# Substitutions in a minibinder against HybE

The target is the [NiFe]-hydrogenase assembly chaperone HybE from Pseudomonadota.

Target sequence: MSSENPTTLVERVFSRIAATRMAGLPLNNPALRVEACGFRRWQDLWLGVLIAPWAINLMLLPGGSAAFRRLGPDEARTWTFPSGEYAFRGGEADGLGPYQSCSLFSPAFEFARHADARHAAQVALAVLLEAPSPRRAFLARLLPAVEQV

Starting binder sequence: MRRRVERKGLDVYYEITPHGDKYKVRFQVVFTEPDGSLIVIFFHTTAKDPQAVVKMVVAYFRREYRN

Predicted structure:
Amino acid sequence: MSSENPTTLVERVFSRIAATRMAGLPLNNPALRVEACGFRRWQDLWLGVLIAPWAINLMLLPGGSAAFRRLGPDEARTWTFPSGEYAFRGGEADGLGPYQSCSLFSPAFEFARHADARHAAQVALAVLLEAPSPRRAFLARLLPAVEQV
Amino acid sequence: MRRRVERKGLDVYYEITPHGDKYKVRFQVVFTEPDGSLIVIFFHTTAKDPQAVVKMVVAYFRREYRN
């Protein structure tokens, strides 16, 4: 039986891409490795953050939801979270299939250590899923602008 | 307007848009595997000289694609 949570699969697939197709990209941050953070069920999808040397992205993966669709190269799909509406674009990876992503940090050079990137990923998920409050507003100022509709 | 740099089994699309006193360069890189499956990766950056960034990224992918 395959794992229900996609963390291990996402890490395996993107670690292979990072070591091969993306290995020498000048925009890679050498302090970062591939890590899948905070994947949880959300509206019958999987929602989490992918940390990669070239970018840190929110990710949505199919979880059997009828709401998930493969997006074409120029398509964007808007999703509504407690914090607002965000535009996601379509990606695809051999061994994983279609996914949708929204960039949080691209490039990711501001992180001197991988642990700092992981902390930022955790904060981003909290901010995304939390209703507005003074604490959330403060935390949101620490993140770069995310593409919204 | 999207721009394209094409090599066999590798397509690099990019779009340059103004962003304050700099430019945002969005990349979409499409690898077509021998079995026809795709790998599609997005990333972007902000730069004062967007053409230099495009040249840098394209040069990397042209070198990588040889295998």

Every structure and binding outcome here comes from computed predictions of the interface, not from measurement.

## 1. Glu33Asp

With the starting binder as the reference, would you keep the Glu33Asp variant or drop it?

Result: Drop it; predicted binding suffers greatly. Glu33, on the binder's third strand, forms a salt bridge with target Arg21. Aspartate keeps the charge but is one carbon shorter, so it may not reach as well. The variant cannot be placed reliably on the target, leaving its contacts unknown.

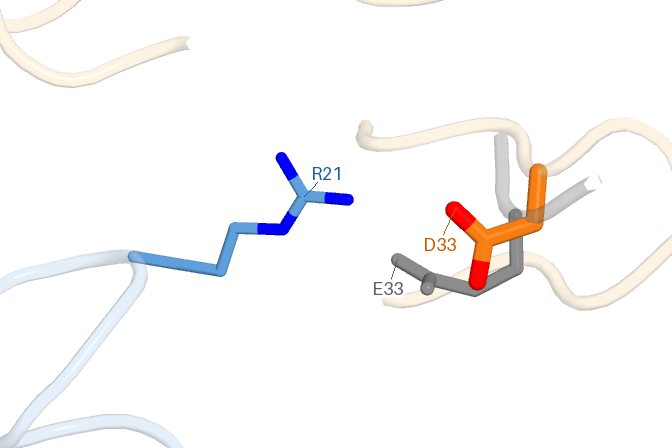
Glu33Asp overlaid on the reference pose near target Arg21, with the old side chain gray, the new one orange and the target blue. Each close-up shows one of several predicted models, with close polar atoms joined by dashes; the description keeps to bonds found in a majority of the models.

## 2. Phe31Tyr/Glu33Asp/Leu38Trp

What's the verdict on Phe31Tyr/Glu33Asp/Leu38Trp?

Result: Unfavourable, with far weaker predicted binding. In the reference, binder Phe31 and Glu33 both engage target Arg21, while Leu38 on the fourth strand only grazes target Glu92, Ala93 and Asp94. No dependable binding arrangement emerges for the variant. Glu33Asp is damaging alone, so the other substitutions cannot be judged.

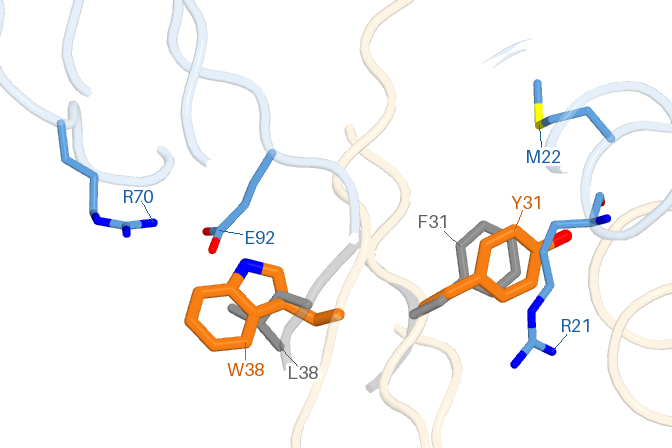
Leu38Trp and Phe31Tyr overlaid on the reference pose, with target Arg21, Met22, Arg70 and Glu92.

## 3. Phe31Ile/Phe42Leu/Met56Gly

Does Phe31Ile/Phe42Leu/Met56Gly push the binder's affinity up or down?

Result: Far down, in the prediction. Three binder side chains that pack against the target shrink at once: Phe31 at target Arg21, Phe42 at target Arg89 and Gly90, and the helix residue Met56 at target Pro26 and Leu27. Lost packing or a helix loosened by glycine could be responsible, but the variant's placement is too uncertain to tell.

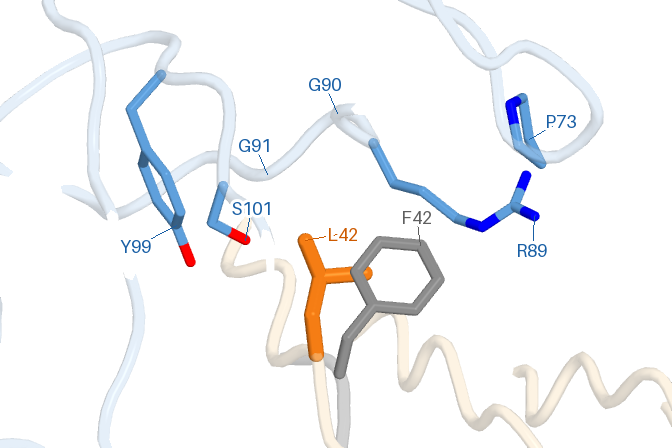
Phe42Leu with target Pro73, Arg89, Gly90 and Gly91.

## 4. Phe42Asn

Would you keep Phe42Asn or drop it?

Result: Keep it; predicted binding improves greatly, and this variant becomes the reference. Phe42, on the binder's fourth strand, lies against target Arg89 and Gly90. Asparagine instead hydrogen-bonds to the Gly90 backbone, and binder Arg26 gains packing against target Arg89. This stretch of target strand seems better served by a small polar partner than by a bulky ring.

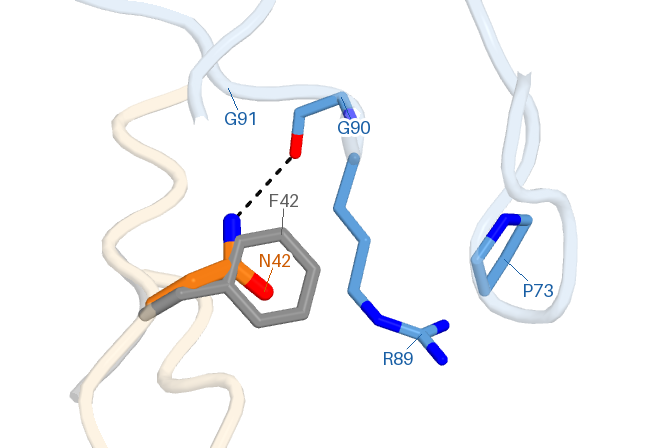
Phe42Asn beside target Pro73, Arg89, Gly90 and Gly91.

## 5. His44Asn

What's the verdict on His44Asn?

Result: Neutral. Modelled binding is about the same, so His44 stays. Both residues at this fourth-strand position hydrogen-bond through their backbone to target Ser106. Asparagine trades packing on Ser106 for a hydrogen bond to target Ser103. Elsewhere, binder Gln28 gains a bond to the target Gly90 backbone and binder Ile41 meets target Ile17, with no net benefit.

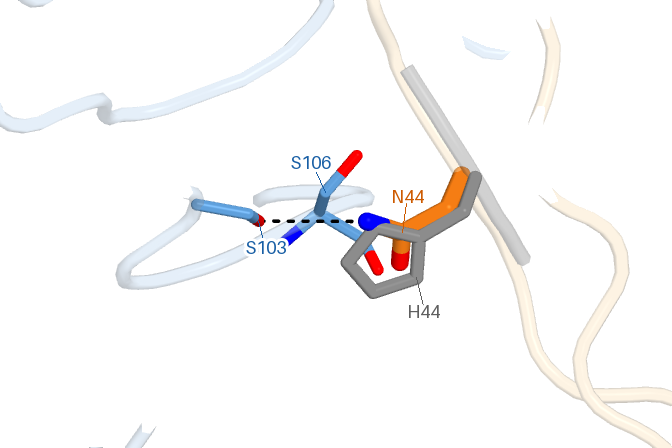
His44Asn with target Ser103 and Ser106.

## 6. Tyr60His

Do you expect Tyr60His to move affinity up or down?

Result: Up, as predicted by the model, making this the new reference. Tyr60, on the binder's helix, rests against Gly24 and Pro26 in a target loop. Histidine keeps those contacts, adds target Leu25 and hydrogen-bonds to the backbone of target Ala23. The smaller polar ring probably fits this loop more closely.

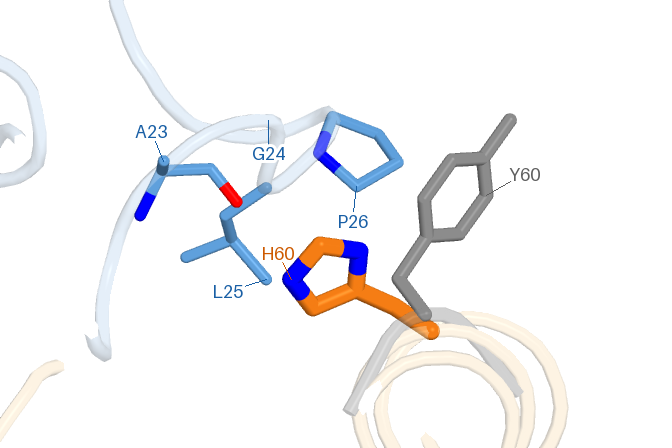
Tyr60His against target Ala23, Gly24, Leu25 and Pro26.

## 7. Glu33Trp

Is Glu33Trp one to keep or to drop?

Result: Drop it; computed binding suffers badly. Tryptophan packs against target Arg21 but cannot replace the salt bridge made by binder Glu33. Taken with Glu33Asp, this suggests that the position needs both a negative charge and glutamate's reach.

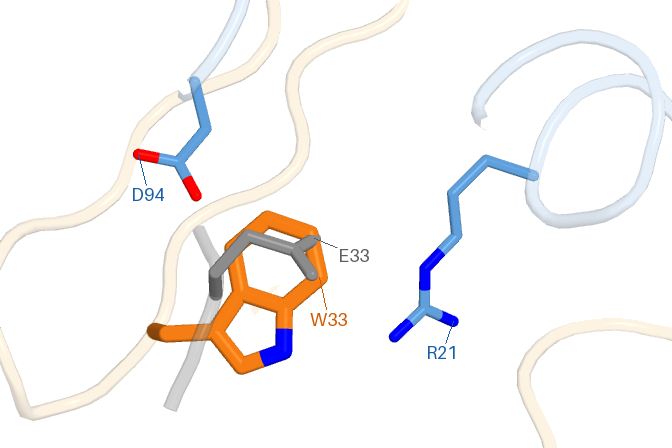
Glu33Trp with target Arg21 and Asp94.

## 8. Thr45Val

How would you judge Thr45Val?

Result: Neutral. Predicted binding is essentially unchanged, and the reference stands. Valine replaces threonine's hydroxyl with a methyl group while keeping its branched shape. Either residue on the binder's fourth strand packs against target Leu27, so the hydroxyl appears dispensable.

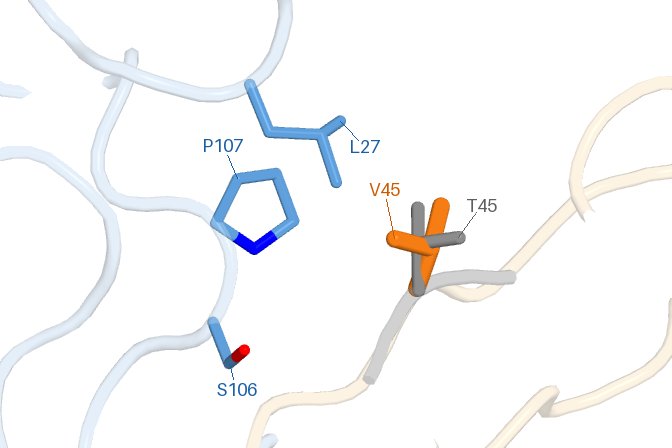
Thr45Val near target Leu27, Ser106 and Pro107.

## 9. Ala59Asp

Does Ala59Asp raise or lower affinity?

Result: Neither, it seems from the prediction, and Ala59 stays. This position on the binder's helix makes no consistent target contact with either side chain, which may be why the added charge matters little.

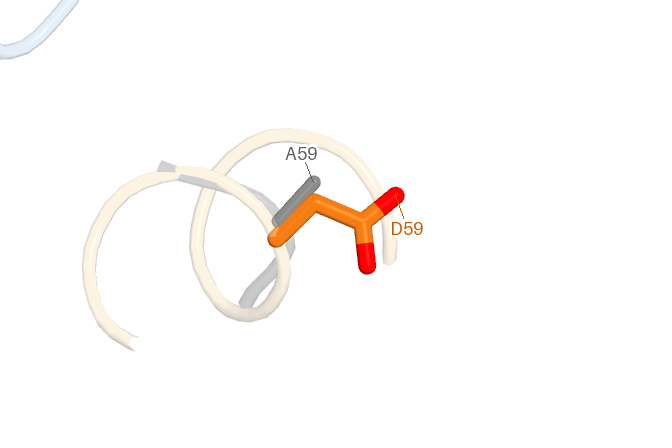
Ala59Asp, with no target residue near enough to draw.

## 10. Phe43Gln/Thr45Glu/Glu64Asp

Would you keep or drop Phe43Gln/Thr45Glu/Glu64Asp?

Result: Drop it; modelled binding is far weaker. Binder Phe43, on the fourth strand, sits against target Met22, Leu25 and Leu27. Glutamine gives up these contacts, packing on target Trp54 and hydrogen-bonding to its backbone and to target Ser106. Binder residue 45 shifts from target Leu27 to Pro107, while Asp64 on the binder's helix just brushes target Ala23. Polar groups facing a hydrophobic patch are a likely cost, though no substitution is isolated.

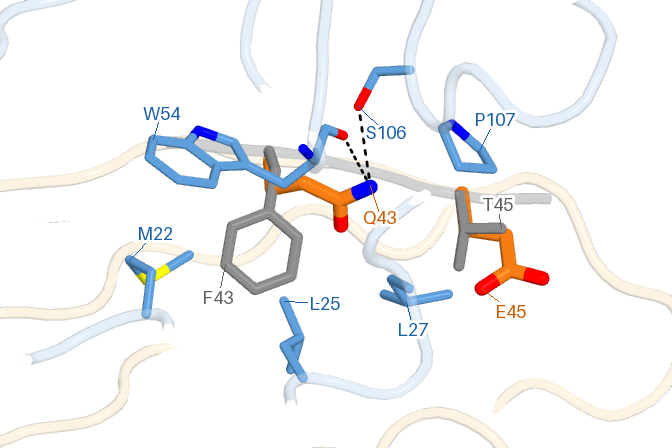
Phe43Gln and Thr45Glu with target Met22, Leu25, Leu27, Trp54, Ser106 and Pro107.

## 11. Arg7Met/Val29Leu/Thr45Val

What's the verdict on Arg7Met/Val29Leu/Thr45Val?

Result: Favourable: predicted binding improves, and all three substitutions enter the reference. On the binder's third strand, Leu29 reaches target Met22, where valine has no regular contact. Binder Val45 packs on target Pro107 as well as Leu27, and position 7 on the first strand has no lasting target contact before or after.

Elsewhere, binder Arg2 gains packing on target Pro73 and Asp74, and binder Lys24 forms a salt bridge with target Glu147. Binder Leu38, Ile39 and Phe43 lose packing on target Glu92, Asp94 and Leu25, respectively. Leucine's extra reach may help, and Thr45Val alone is neutral, but the gain belongs to the combination.

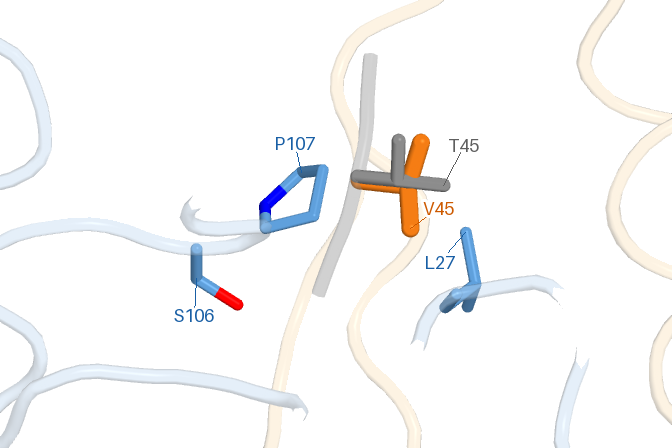
Thr45Val beside target Leu27, Ser106 and Pro107.

## 12. Ile39Val

In your opinion, does Ile39Val push affinity up or down?

Result: Neither direction, as modelled, so Ile39 stays. The shorter side chain on the binder's fourth strand leaves target Ile17 and meets target Arg21, Ala93 and Asp94. Binder Phe31 loses contact with target Met22, while binder Asp35 no longer sits near the like-charged Asp94. These shifts may offset one another.

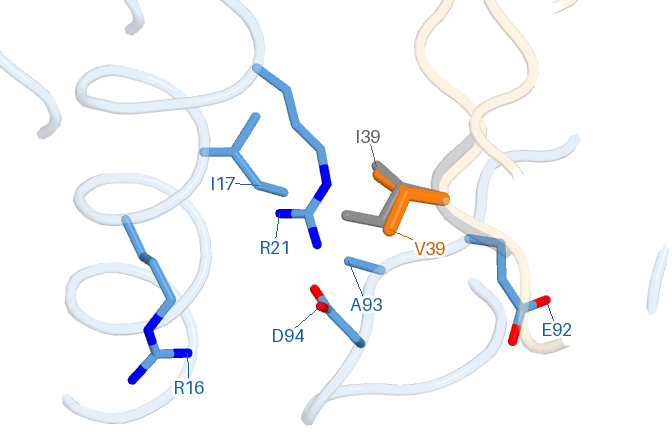
Ile39Val among target Ile17, Arg21, Ala93 and Asp94.

## 13. Pro34Asp/Asn42Leu/Val57Phe

Should Pro34Asp/Asn42Leu/Val57Phe be kept or dropped?

Result: Drop it; predicted binding suffers. Binder Leu42 packs on target Arg89 but lacks asparagine's hydrogen bond to target Gly90. In a binder loop, Asp34 loses proline's faint contact with target Arg21. On the helix, Phe57 packs against target Leu25 and Leu27, where valine only skims Leu27. Binder Phe31, Phe43 and Val45 also lose target Met22, Trp54 and Leu27, respectively. The missing hydrogen bond fits the lesson of Phe42Asn, although crowding by Phe57 could contribute.

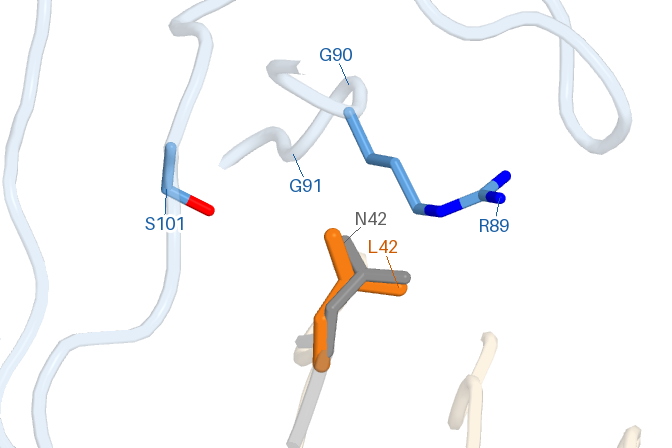
Asn42Leu with target Arg89, Gly90, Gly91 and Ser101.

## 14. Phe43Leu

What's your verdict on Phe43Leu?

Result: Neutral. Computed binding hardly moves, and Phe43 stays. Leucine keeps the contact with target Trp54 but not with Met22 or Leu27. Binder Ile41 loses target Ile17, while binder Arg26 gains a salt bridge to target Glu147. A smaller hydrophobic residue seems tolerable here, perhaps helped by that new charge pair.

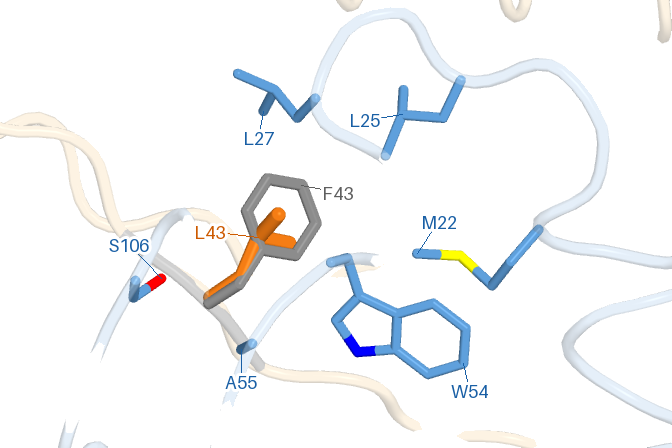
Phe43Leu with target Met22, Leu25, Leu27 and Trp54.

## 15. Ser37Thr

Which way does Ser37Thr move affinity?

Result: Neither way, according to the prediction, and the reference is unchanged. Serine and threonine at this position on the binder's fourth strand both make only glancing contact with target Asp94, so the added methyl group probably has little to act on.

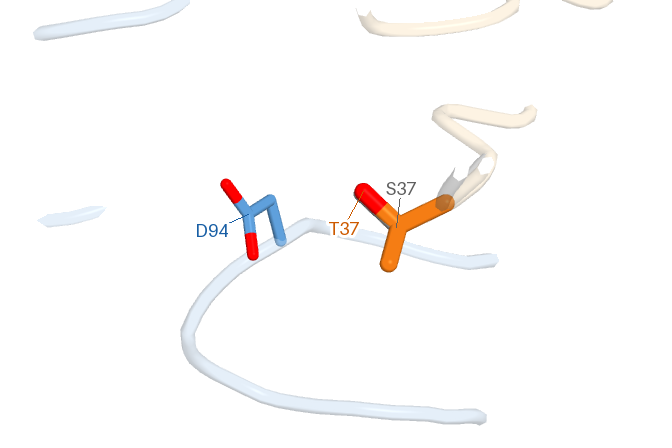
Ser37Thr near target Asp94.

## 16. His44Ile

Would you keep the His44Ile variant or drop it?

Result: Either way; expected binding barely shifts, and His44 stays. Isoleucine retains the packing and backbone hydrogen bond with target Ser106, exchanging target Ala145 for Ser103. Binder Asn42 gains a backbone bond to target Asn57, and binder Asp35 moves clear of target Asp94. Against that, binder Lys24 and Phe31 lose target Glu147 and Met22, respectively. As with His44Asn, the backbone seems to matter more than the side chain.

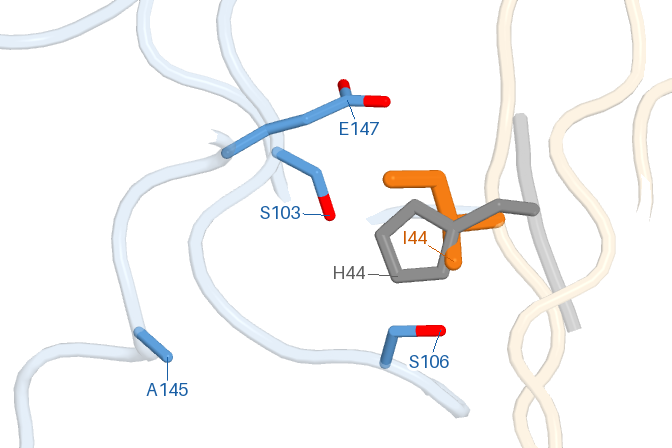
His44Ile with target Ser103, Ser106, Ala145 and Glu147.

## 17. Lys24Gly/Leu38Tyr/His60Leu

How would you judge Lys24Gly/Leu38Tyr/His60Leu?

Result: Unfavourable, with much weaker predicted binding. Binder Leu60 still touches target Leu25 and Pro26, but loses Gly24 and the hydrogen bond to the Ala23 backbone. Gly24 in the binder removes the salt bridge to target Glu147 and may loosen the third strand. Binder Tyr38 remains as peripheral as leucine, and binder Phe43 loses target Trp54. The poorer fit to the target loop is a plausible cause, but the three effects cannot be separated.

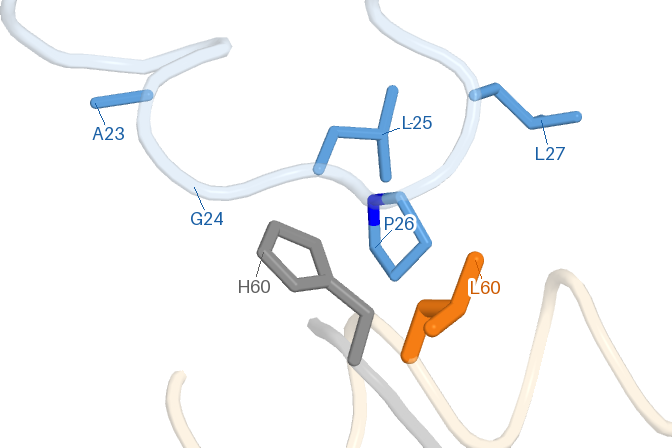
His60Leu beside the target loop from Ala23 to Leu27.

## 18. Lys24Gln/Val40Arg/Val45Met

Does Lys24Gln/Val40Arg/Val45Met send affinity up or down?

Result: Neither direction, the prediction suggests, so the reference stands. Arg40, on the binder's fourth strand, preserves valine's backbone bonds to target Glu92 and Tyr99. It adds a salt bridge to Glu92 and hydrogen bonds to the target backbone at Leu71 and Gly90, but approaches the positive target Arg70. Binder Gln24 loses the bridge to target Glu147, Met45 packs as valine does, and binder Phe43 regains target Leu25. Gains and losses may cancel.

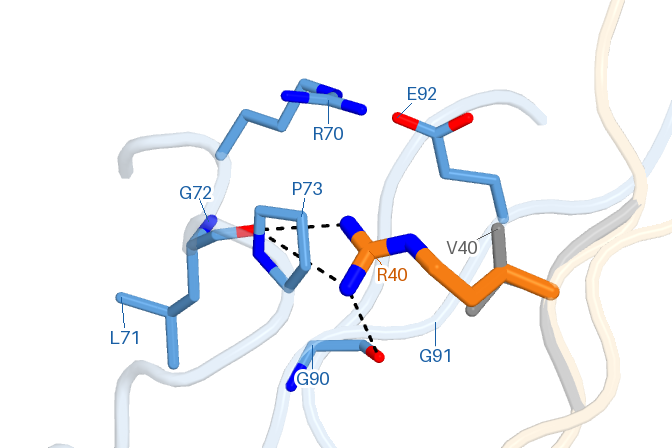
Val40Arg with target Arg70, Leu71, Gly90, Gly91 and Glu92.

## The final design and what HybE wants

The best design is variant 11, which carries Arg7Met/Val29Leu/Phe42Asn/Thr45Val/Tyr60His and is predicted to bind far better than the starting binder.

Final binder sequence: MRRRVEMKGLDVYYEITPHGDKYKVRFQLVFTEPDGSLIVINFHVTAKDPQAVVKMVVAHFRREYRN

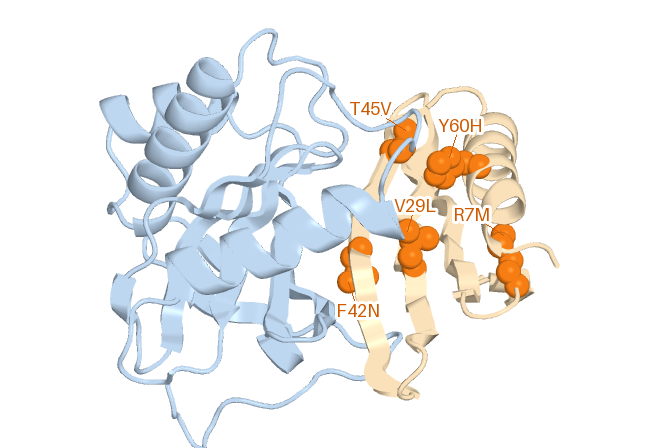
The final complex, with the target pale blue, the binder pale orange and side chains that differ from the start as orange spheres.

The predictions favour a binder whose fourth strand carries the interface, with backbone hydrogen bonds from position 40 to target Glu92 and Tyr99, and from position 44 to target Ser106. Hydrophobic side chains at binder positions 29, 31, 39, 41, 43, 45, 56 and 61 cover the target patch around Ile17, Met22, Leu25, Leu27 and Trp54. There is latitude in size at 39, 43 and 45, and in chemistry at 40, 44 and 59.

The favoured polar side chains are more specific: binder Glu33 to pair with target Arg21, and binder Asn42 and His60 to hydrogen-bond to the target backbone at Gly90 and Ala23. The predictions argue against shortening Glu33 or removing its charge, and against a bulky hydrophobic residue at 42. With less certainty, because the evidence comes from combined substitutions, they also discourage leucine at 60 and glutamine at 43 together with a negative charge at 45.